The target was a TnsA endonuclease N-terminal domain-containing protein from Roseobacteraceae.

Target sequence: MNYDDNYRPSRGHRKIVKRSPYHWVGQTTFTAADGRQQAFGFGSYLEYQTSLCCIYRPGFLDLEEQLAPVLVRKLSGATAPHWLDFRLTLKSGKRIALAVKPKKFAERYEFRAEMLAVADAAIPAVADELCVVTEQNIDPIEFHNAKLFHSARFPEPVMDEAVAEALKSLRTPTMIRQFLAESGIGPAGFYSVVRAVHKGLAKAASNERIGAATVICGKAIH

Starting minibinder sequence: MEFKFKVKIGDMEKKVEKEKEILHKQGHLKFDVQPPQKILKHEDGSLSEIFILETSDGKKFRITITQTKNLETGETDNILKLEEIQ

Modelled complex:
């Protein structure tokens, strides 16, 4: 198989299989530190939500799906493999193993016992900490904005430069729609503003679902 | 505030869930969105589970359950710590 120089293939150590018609199974990409698109898979909607929220948080460096198995000693005394859903690596170097599970199953004693055993085996060799992610851990505002950043992840160089240049003149908090109109760029620049916000060239004035009516502030340079 | 208790390996559920239930009732807890459960491993091999809860009046609490396994008896020694945080 011939790969595009701009893409890196999925790194998962286990095939992701659709278990029912209600499971989200798929693949997407994130922009890796080297500028290439890193493919990764997910096996549920909760895994998709988890992945996007991790990718679009400040300090993100890398996300690996379907890790090599960790050998875990169960309460029974038996040793068995365990496949962690993700490992999140931050720019600080911190490595966080993620176990993604619906709340209904995560509440069970057996699952808690399993996660303690996994953490005991995986820390510090595989990760520095283990986090269990359920639906209760997904902020709807954050997920909305992560989806928006994800939709906008491919650059538009001419438009991106025009928006970046116009943002240098932004002196007061201004709605994205008004900024685009006043700069002469118009609605076609919306995703370039979204990319600029993700890059830190502008900041949303409040924690809200980003849209055309969102107020943005210029980069604080003092 | 600390609670100390012992649990046999493989029979943790009833005591730990009871302690969580008590904490839930004490603070009129609100569970709209919360940070993920964190598990840490200390240098002495003990494990800590960390939860962050928010009450309906906006106060935040950290619950830490630290577990040490007694290899001679098969029991776990557990300490639950409750702290208000910003």
């Amino acid at each position: 198989m011939n790969y595009d120089d701009n893409y890196r293939p999925s790194r998962g150590h286990r095939k992701i299989v659709k278990r029912s018609p209600y499971h989200w199974v798929g693949q997407t990409t994130f922009t890796a530190a080297d500028g290439r698109q890193q493919a990764f898979g997910f096996g549920s909607y909760l895994e998709y939500q988890t992945s996007l929220c991790c990718i679009y948080r400040p300090g993100f460096l890398d996300l690996e799906e379907q890790l090599a198995p960790v050998l875990v000693r169960k309460l029974s005394g038996a040793t068995a493999p365990h496949w962690l859903d993700f490992r999140l690596t931050l720019k600080s170097g911190k490595r966080i193993a993620l176990a993604v599970k619906p709340k209904k199953f995560a509440e069970r004693y057996e699952f808690r016992a399993e996660m303690l055993a996994v953490a005991d085996a995986a820390i510090p060799a595989v990760a520095d900490e283990l986090c269990v992610v359920t639906e209760q851990n997904i902020d709807p505002i954050e997920f909305h904005n992560a989806k928006l950043f994800h939709s906008a992840r491919f650059p538009e160089p001419v438009m991106d430069e025009a928006v970046a240049e116009a943002l240098k003149s932004l002196r007061t908090p201004t709605m994205i729609r008004q900024f685009l109109a006043e700069s002469g760029i118009g609605p076609a620049g919306f995703y370039s503003v979204v990319r600029a916000v993700h890059k830190g060239l502008a900041k949303a004035a409040s924690n809200e679902r980003i849209g055309a009516a969102t107020v943005i502030c210029g980069k604080a340079i003092h | 505030m600390e609670f100390k208790f012992k649990v046999k390996i493989g029979d943790m559920e009833k005591k730990v869930e009871k302690e969580k239930e008590i904490l839930h009732k004490q603070g009129h807890l609100k569970f709209d969105v919360q940070p993920p459960q964190k598990i840490l491993k200390h240098e002495d091999g003990s494990l800590s589970e960390i939860f962050i809860l928010e009450t309906s009046d906006g106060k935040k609490f950290r619950i830490t359950i630290t577990q040490t396994k007694n290899l001679e008896t098969g029991e776990t020694d557990n300490i639950l710590k409750l702290e208000e945080i910003q």

All structures and binding outcomes below are predictions from computed models, not measurements.

The first mutant combined K20G and E49R, and predicted affinity fell sharply relative to the starting design, which remained the reference. Binder K20, in helix 1, had no persistent target contact, whereas E49, in strand 3, formed a salt bridge with target R112 and lay against R112 and L116. The mutant could not be placed reliably on the target. Repulsion between the new arginine and target R112 was a plausible cause, although glycine could also have destabilized the helix.

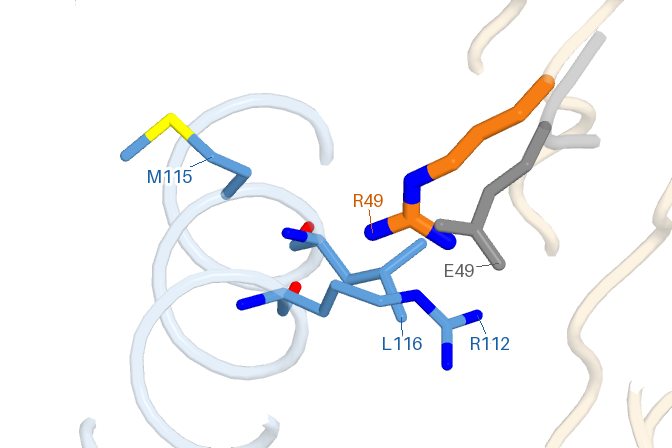
E49R laid onto the reference pose near target R112, M115 and L116, with the old side chain gray, the new one orange and target residues blue. In every panel, a dashed line is a polar contact in that particular model; the discussion ignores those that don't recur across predictions.

Pairing P36N with K41Y produced a large predicted loss. Binder P36, in the loop before strand 2, had rested against target N137. K41, within that strand, had contacted target D120 and I123, making both a salt bridge and a hydrogen bond to the backbone of D120. No dependable binding mode emerged. Tyrosine lacks the charge needed for the salt bridge and asparagine lacks the rigidity of proline, so either substitution could have been responsible.

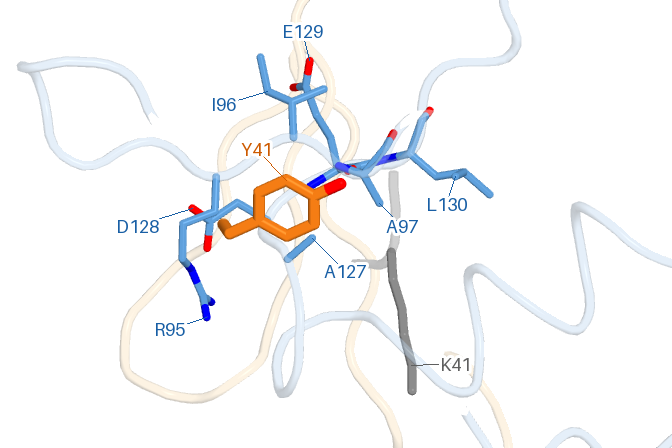
K41Y laid onto the reference pose, with target residues including R95, D128, E129 and L130.

With H28F and Q37K, the modelled interface improved, and this mutant became the reference. Binder loop position 28 had no lasting target contact as either histidine or phenylalanine. In strand 2, K37 retained the packing and the backbone-to-backbone hydrogen bond that glutamine had made with target V132, consistent with one long, polar side chain replacing another. Elsewhere, binder L47 gained contact with target A119. That added nonpolar packing may have helped, but the gain could not be assigned to either substitution alone.

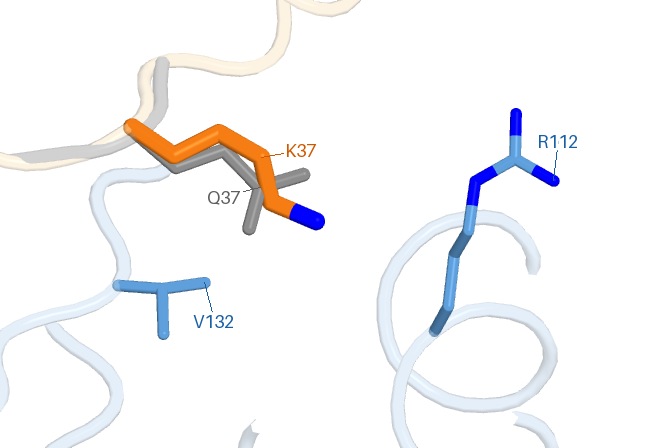
Q37K beside target R112 and V132.

The next mutant carried D32E and L71E, and its modelled interface deteriorated severely. Neither of these binder loop residues had engaged the target consistently, yet the mutant had no well-defined position on it. The contacts did not explain the result.

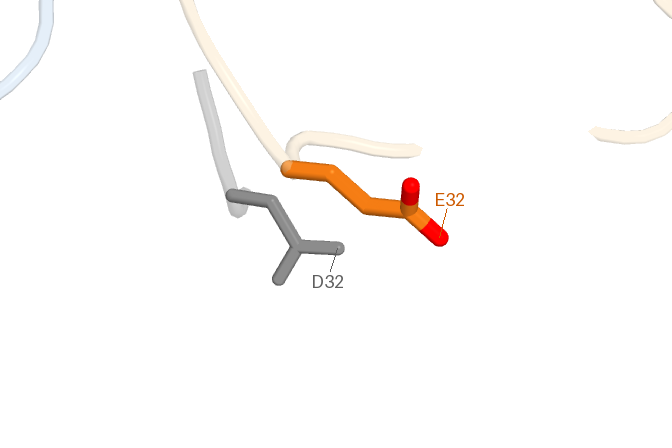
D32E, with no target residue close enough to be drawn.

Q34Y and P36Q together lowered predicted affinity steeply. In the starting model, the backbone of binder Q34 had hydrogen-bonded to target Q136 and N137, while P36 in the same loop lay against N137. The mutant gave no trustworthy complex. Because backbone bonds depend on the path of the chain, a change in loop shape from the bulky tyrosine, the missing proline or both was a reasonable inference.

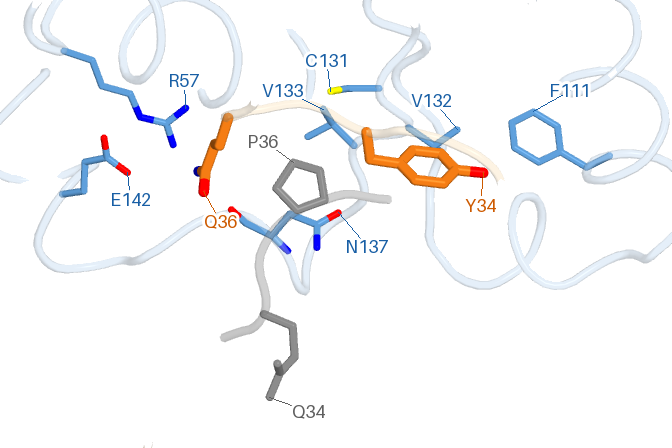
Q34Y and P36Q laid onto the reference pose, with target residues including F111, V132 and N137.

P36K, introduced alone, caused a large predicted loss. It removed the binder loop proline that had met target N137, and the placement of the binder became uncertain. Asparagine, glutamine and lysine at this position had now all accompanied large losses, with lysine isolating the effect. The proline ring, which restricts backbone rotation, may have aligned the start of strand 2 for pairing with the target strand.

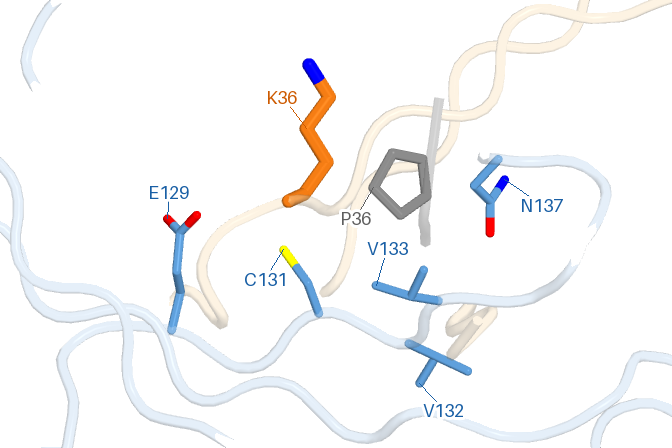
P36K laid onto the reference pose near target C131, V132, V133 and N137.

The strand 2 substitution L40V left predicted affinity essentially unchanged and was not carried forward. Binder L40 had leaned on target E129, while the shorter valine only grazed E129 and I123. Close packing here appeared dispensable, at least when the replacement was a nonpolar residue well suited to a strand.

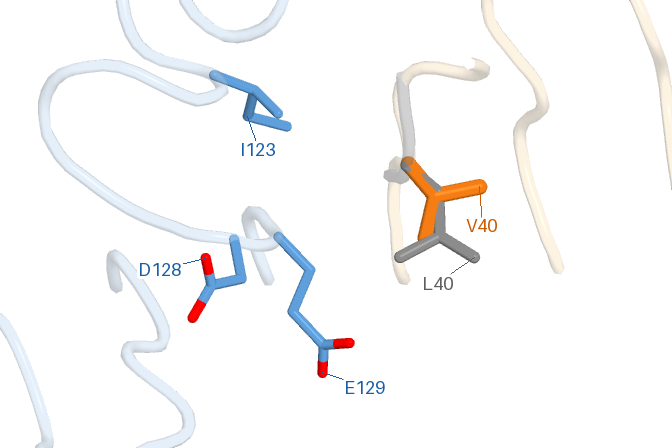
L40V beside target I123, D128 and E129.

When E49D was introduced in strand 3, the modelled interface deteriorated markedly. Binder E49 had paired with target R112 and touched L116, and the aspartate mutant yielded no reliable complex. Aspartate keeps the negative charge but is one methylene shorter, so charge alone was apparently insufficient. Together with the earlier mutant containing E49R, this suggested a need for an acidic group with the reach of glutamate.

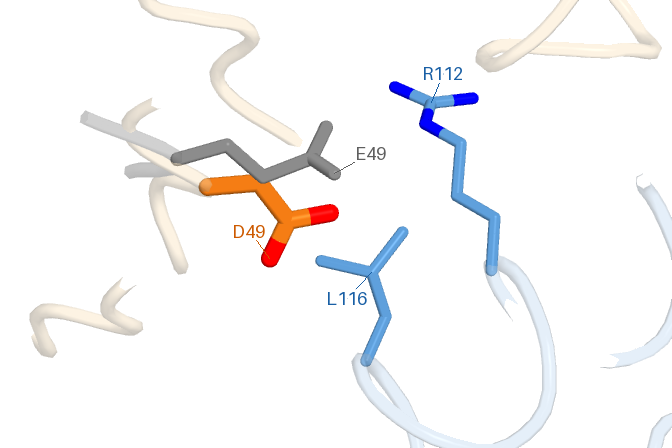
E49D laid onto the reference pose near target R112 and L116.

L71E on its own was neutral for predicted affinity, and the reference was retained. This binder loop position made no sustained target contact before or after the substitution. Binder L47 lost its contact with target A119 at no evident cost, which argued against that contact being decisive in the earlier gain. The result also implicated D32E, alone or in combination with L71E, in the loss seen for that pair.

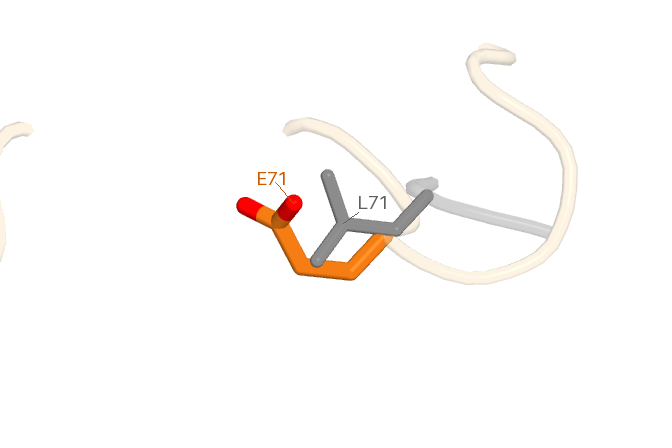
L71E, with no target residue near enough to appear.

E54P, in strand 3, gave a large predicted gain and was carried forward in the new reference. Neither glutamate nor proline at this position held a contact with the target, but the binder shifted its pose. In binder helix 1, M12 now lay against target Y109, and E19 formed a salt bridge with target R112, although K15 also came near that like charge. In exchange, binder V33 left target D139, and binder Q34 lost its backbone hydrogen bonds to target Q136 and N137. Proline may have acted indirectly, constraining the backbone so that helix 1 engaged more fully, with the new contacts outweighing those given up by the loop.

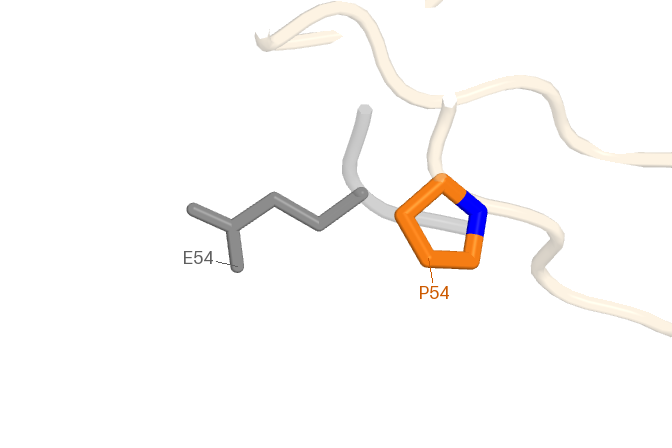
E54P, with no target residue within drawing distance.

On this background, K37M made predicted affinity fall sharply. The methionine in strand 2 preserved the main-chain hydrogen bond with target V132 and added packing against it, but the binder moved. Binder I9 reached target Y109, and binder V33 met target N137 and D139, while binder M12 lost target Y109 and A113, and binder K15 withdrew from target R112. Displacement of M12 may have cost more than the new contacts and the relief of charge repulsion returned. Why methionine altered the pose was not evident.

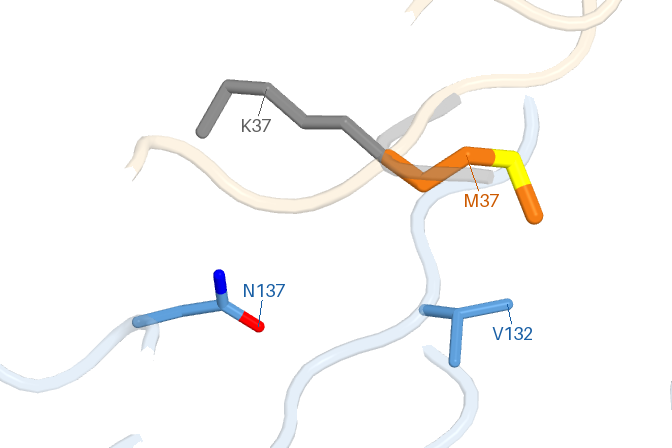
K37M beside target V132 and N137.

The helix 1 substitution M12Y led to a severe deterioration of the modelled interface. Binder M12 had nestled among target Y109, R112 and A113, and with tyrosine no convincing binding mode was found. A flexible, unbranched methionine can adapt to such a surface, whereas a rigid aromatic ring with a polar hydroxyl probably fitted poorly.

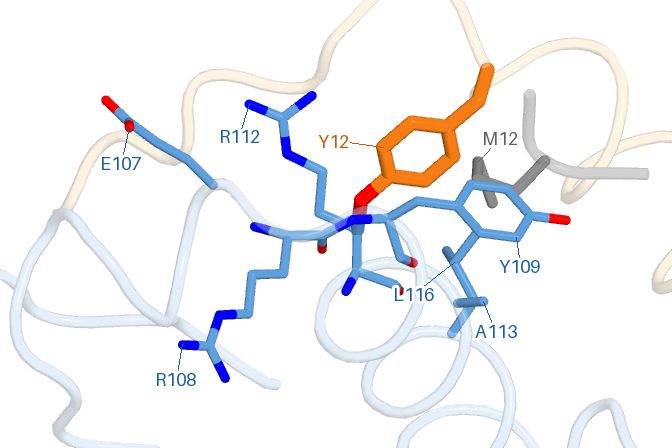
M12Y among target residues including Y109, R112, A113 and L116.

For L40G, the outcome was a large predicted loss. The contact between binder strand 2 and target E129 at this position disappeared, and glycine only brushed target I123. The pose changed as well: binder M12 and E13 left target Y109, and M12 also left A113, while the binder loop at V33, Q34 and P35 engaged target D139 and N137. Since valine had been tolerated with little target contact, the likelier cause was a strand loosened by glycine. As with K37M, added loop contacts did not appear to compensate for lost helix contacts.

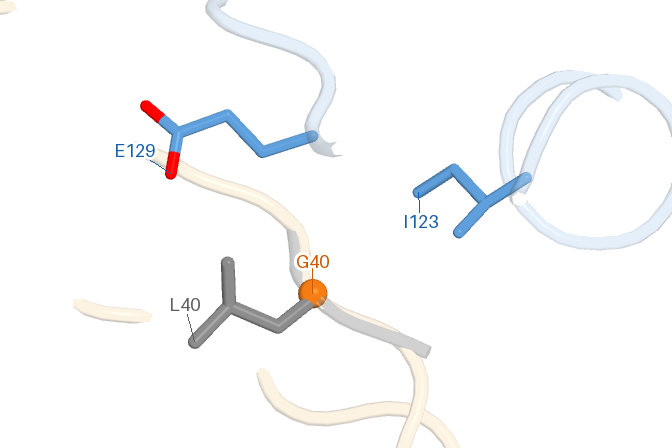
L40G beside target I123 and E129.

Combining L40I with I65T brought a steep fall in predicted affinity. Binder L40 had contacted target E129, and I65, in strand 4, had only skimmed target R112. The mutant could not be positioned with confidence. Tolerance of valine at position 40 made the similar isoleucine the less likely cause, and a polar threonine might have disturbed the binder's own packing, but the two effects were not separated.

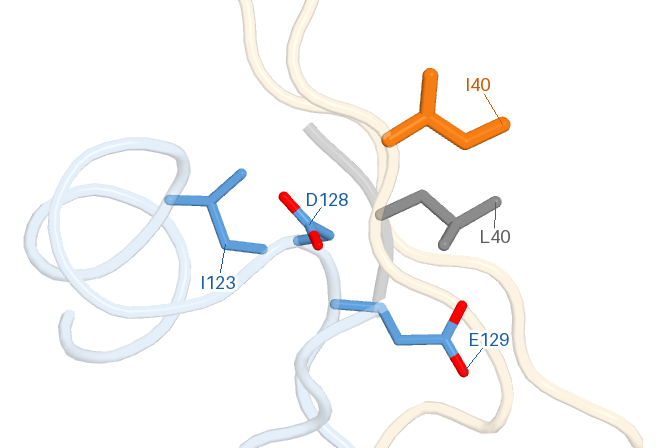
L40I laid onto the reference pose near target I123, D128 and E129.

With the adjacent strand 2 substitutions L40R and K41Q, the modelled interface deteriorated greatly. Binder L40 had adjoined target E129, while K41 had lain against target D120 and I123, hydrogen-bonded to their backbones and formed a salt bridge with D120. No credible pose remained. Loss of the positive charge at position 41 would fit both this mutant and the one containing K41Y, although neither isolated it. Any attraction between the new arginine and target E129 was evidently not enough to compensate.

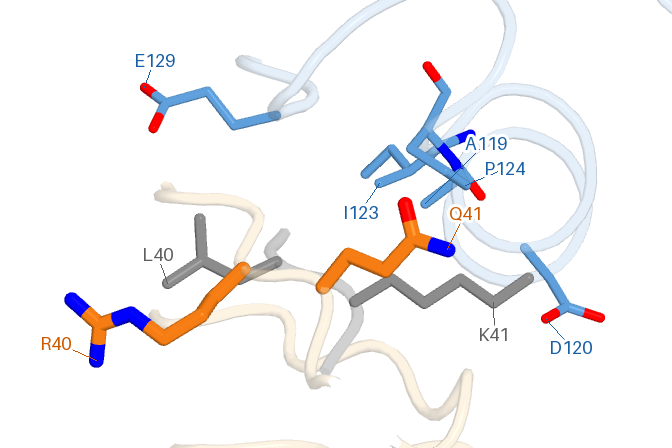
L40R and K41Q laid onto the reference pose, with target residues including D120, I123 and E129.

The charge reversal E19R, in helix 1, resulted in a large predicted loss. Binder E19 had formed a salt bridge with target R112, and the mutant had no well-supported placement. Arginine presumably turned that attraction into repulsion, in a region where binder K15 already brought a positive charge close to the target.

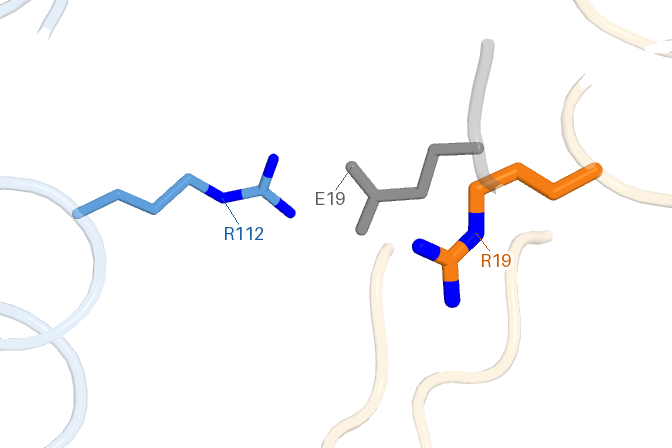
E19R laid onto the reference pose near target R112.

The best design overall was the reference carrying H28F, Q37K and E54P. Its interface was modelled with confidence, and its predicted affinity was far above that of the starting design.

Final minibinder sequence: MEFKFKVKIGDMEKKVEKEKEILHKQGFLKFDVQPPKKILKHEDGSLSEIFILPTSDGKKFRITITQTKNLETGETDNILKLEEIQ

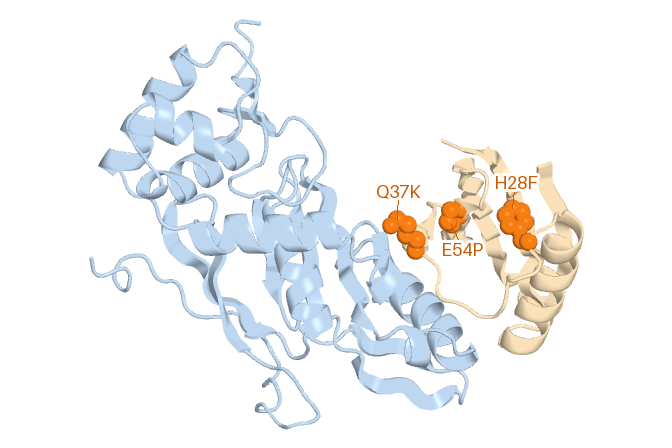
The whole final complex, with the target pale blue, the binder pale orange and the side chains that differ from the start as orange spheres.

Taken together, the predictions favored a binder that paired strand 2 with the target strand, through backbone hydrogen bonds from binder K37 and I39 to target V132 and L130, respectively. Nonpolar side chains at binder I39 and L47 covered the target helix around L116 and A119. Lysines at binder positions 38 and 41 met target E129 and D120, and glutamates at binder positions 19 and 49 met target R112, against which binder F51 also rested. In the preferred pose, obtained with proline at position 54, binder M12, E13, V16 and V33 gathered around target Y109, and binder P35 lay against target A106, E107, F111 and V132.

The predictions further favored keeping, on the binder, a flexible methionine at position 12, proline at 36, lysine over methionine at 37, and leucine or valine over glycine at 40. They disfavored new positive charges facing target R112, a shorter acid at binder position 49 and, less certainly because the substitutions came in pairs, a neutral residue at 41, D32E and I65T. Poses that gave up the contact between binder M12 and target Y109 for loop contacts near target N137 and D139 were also predicted to bind less well.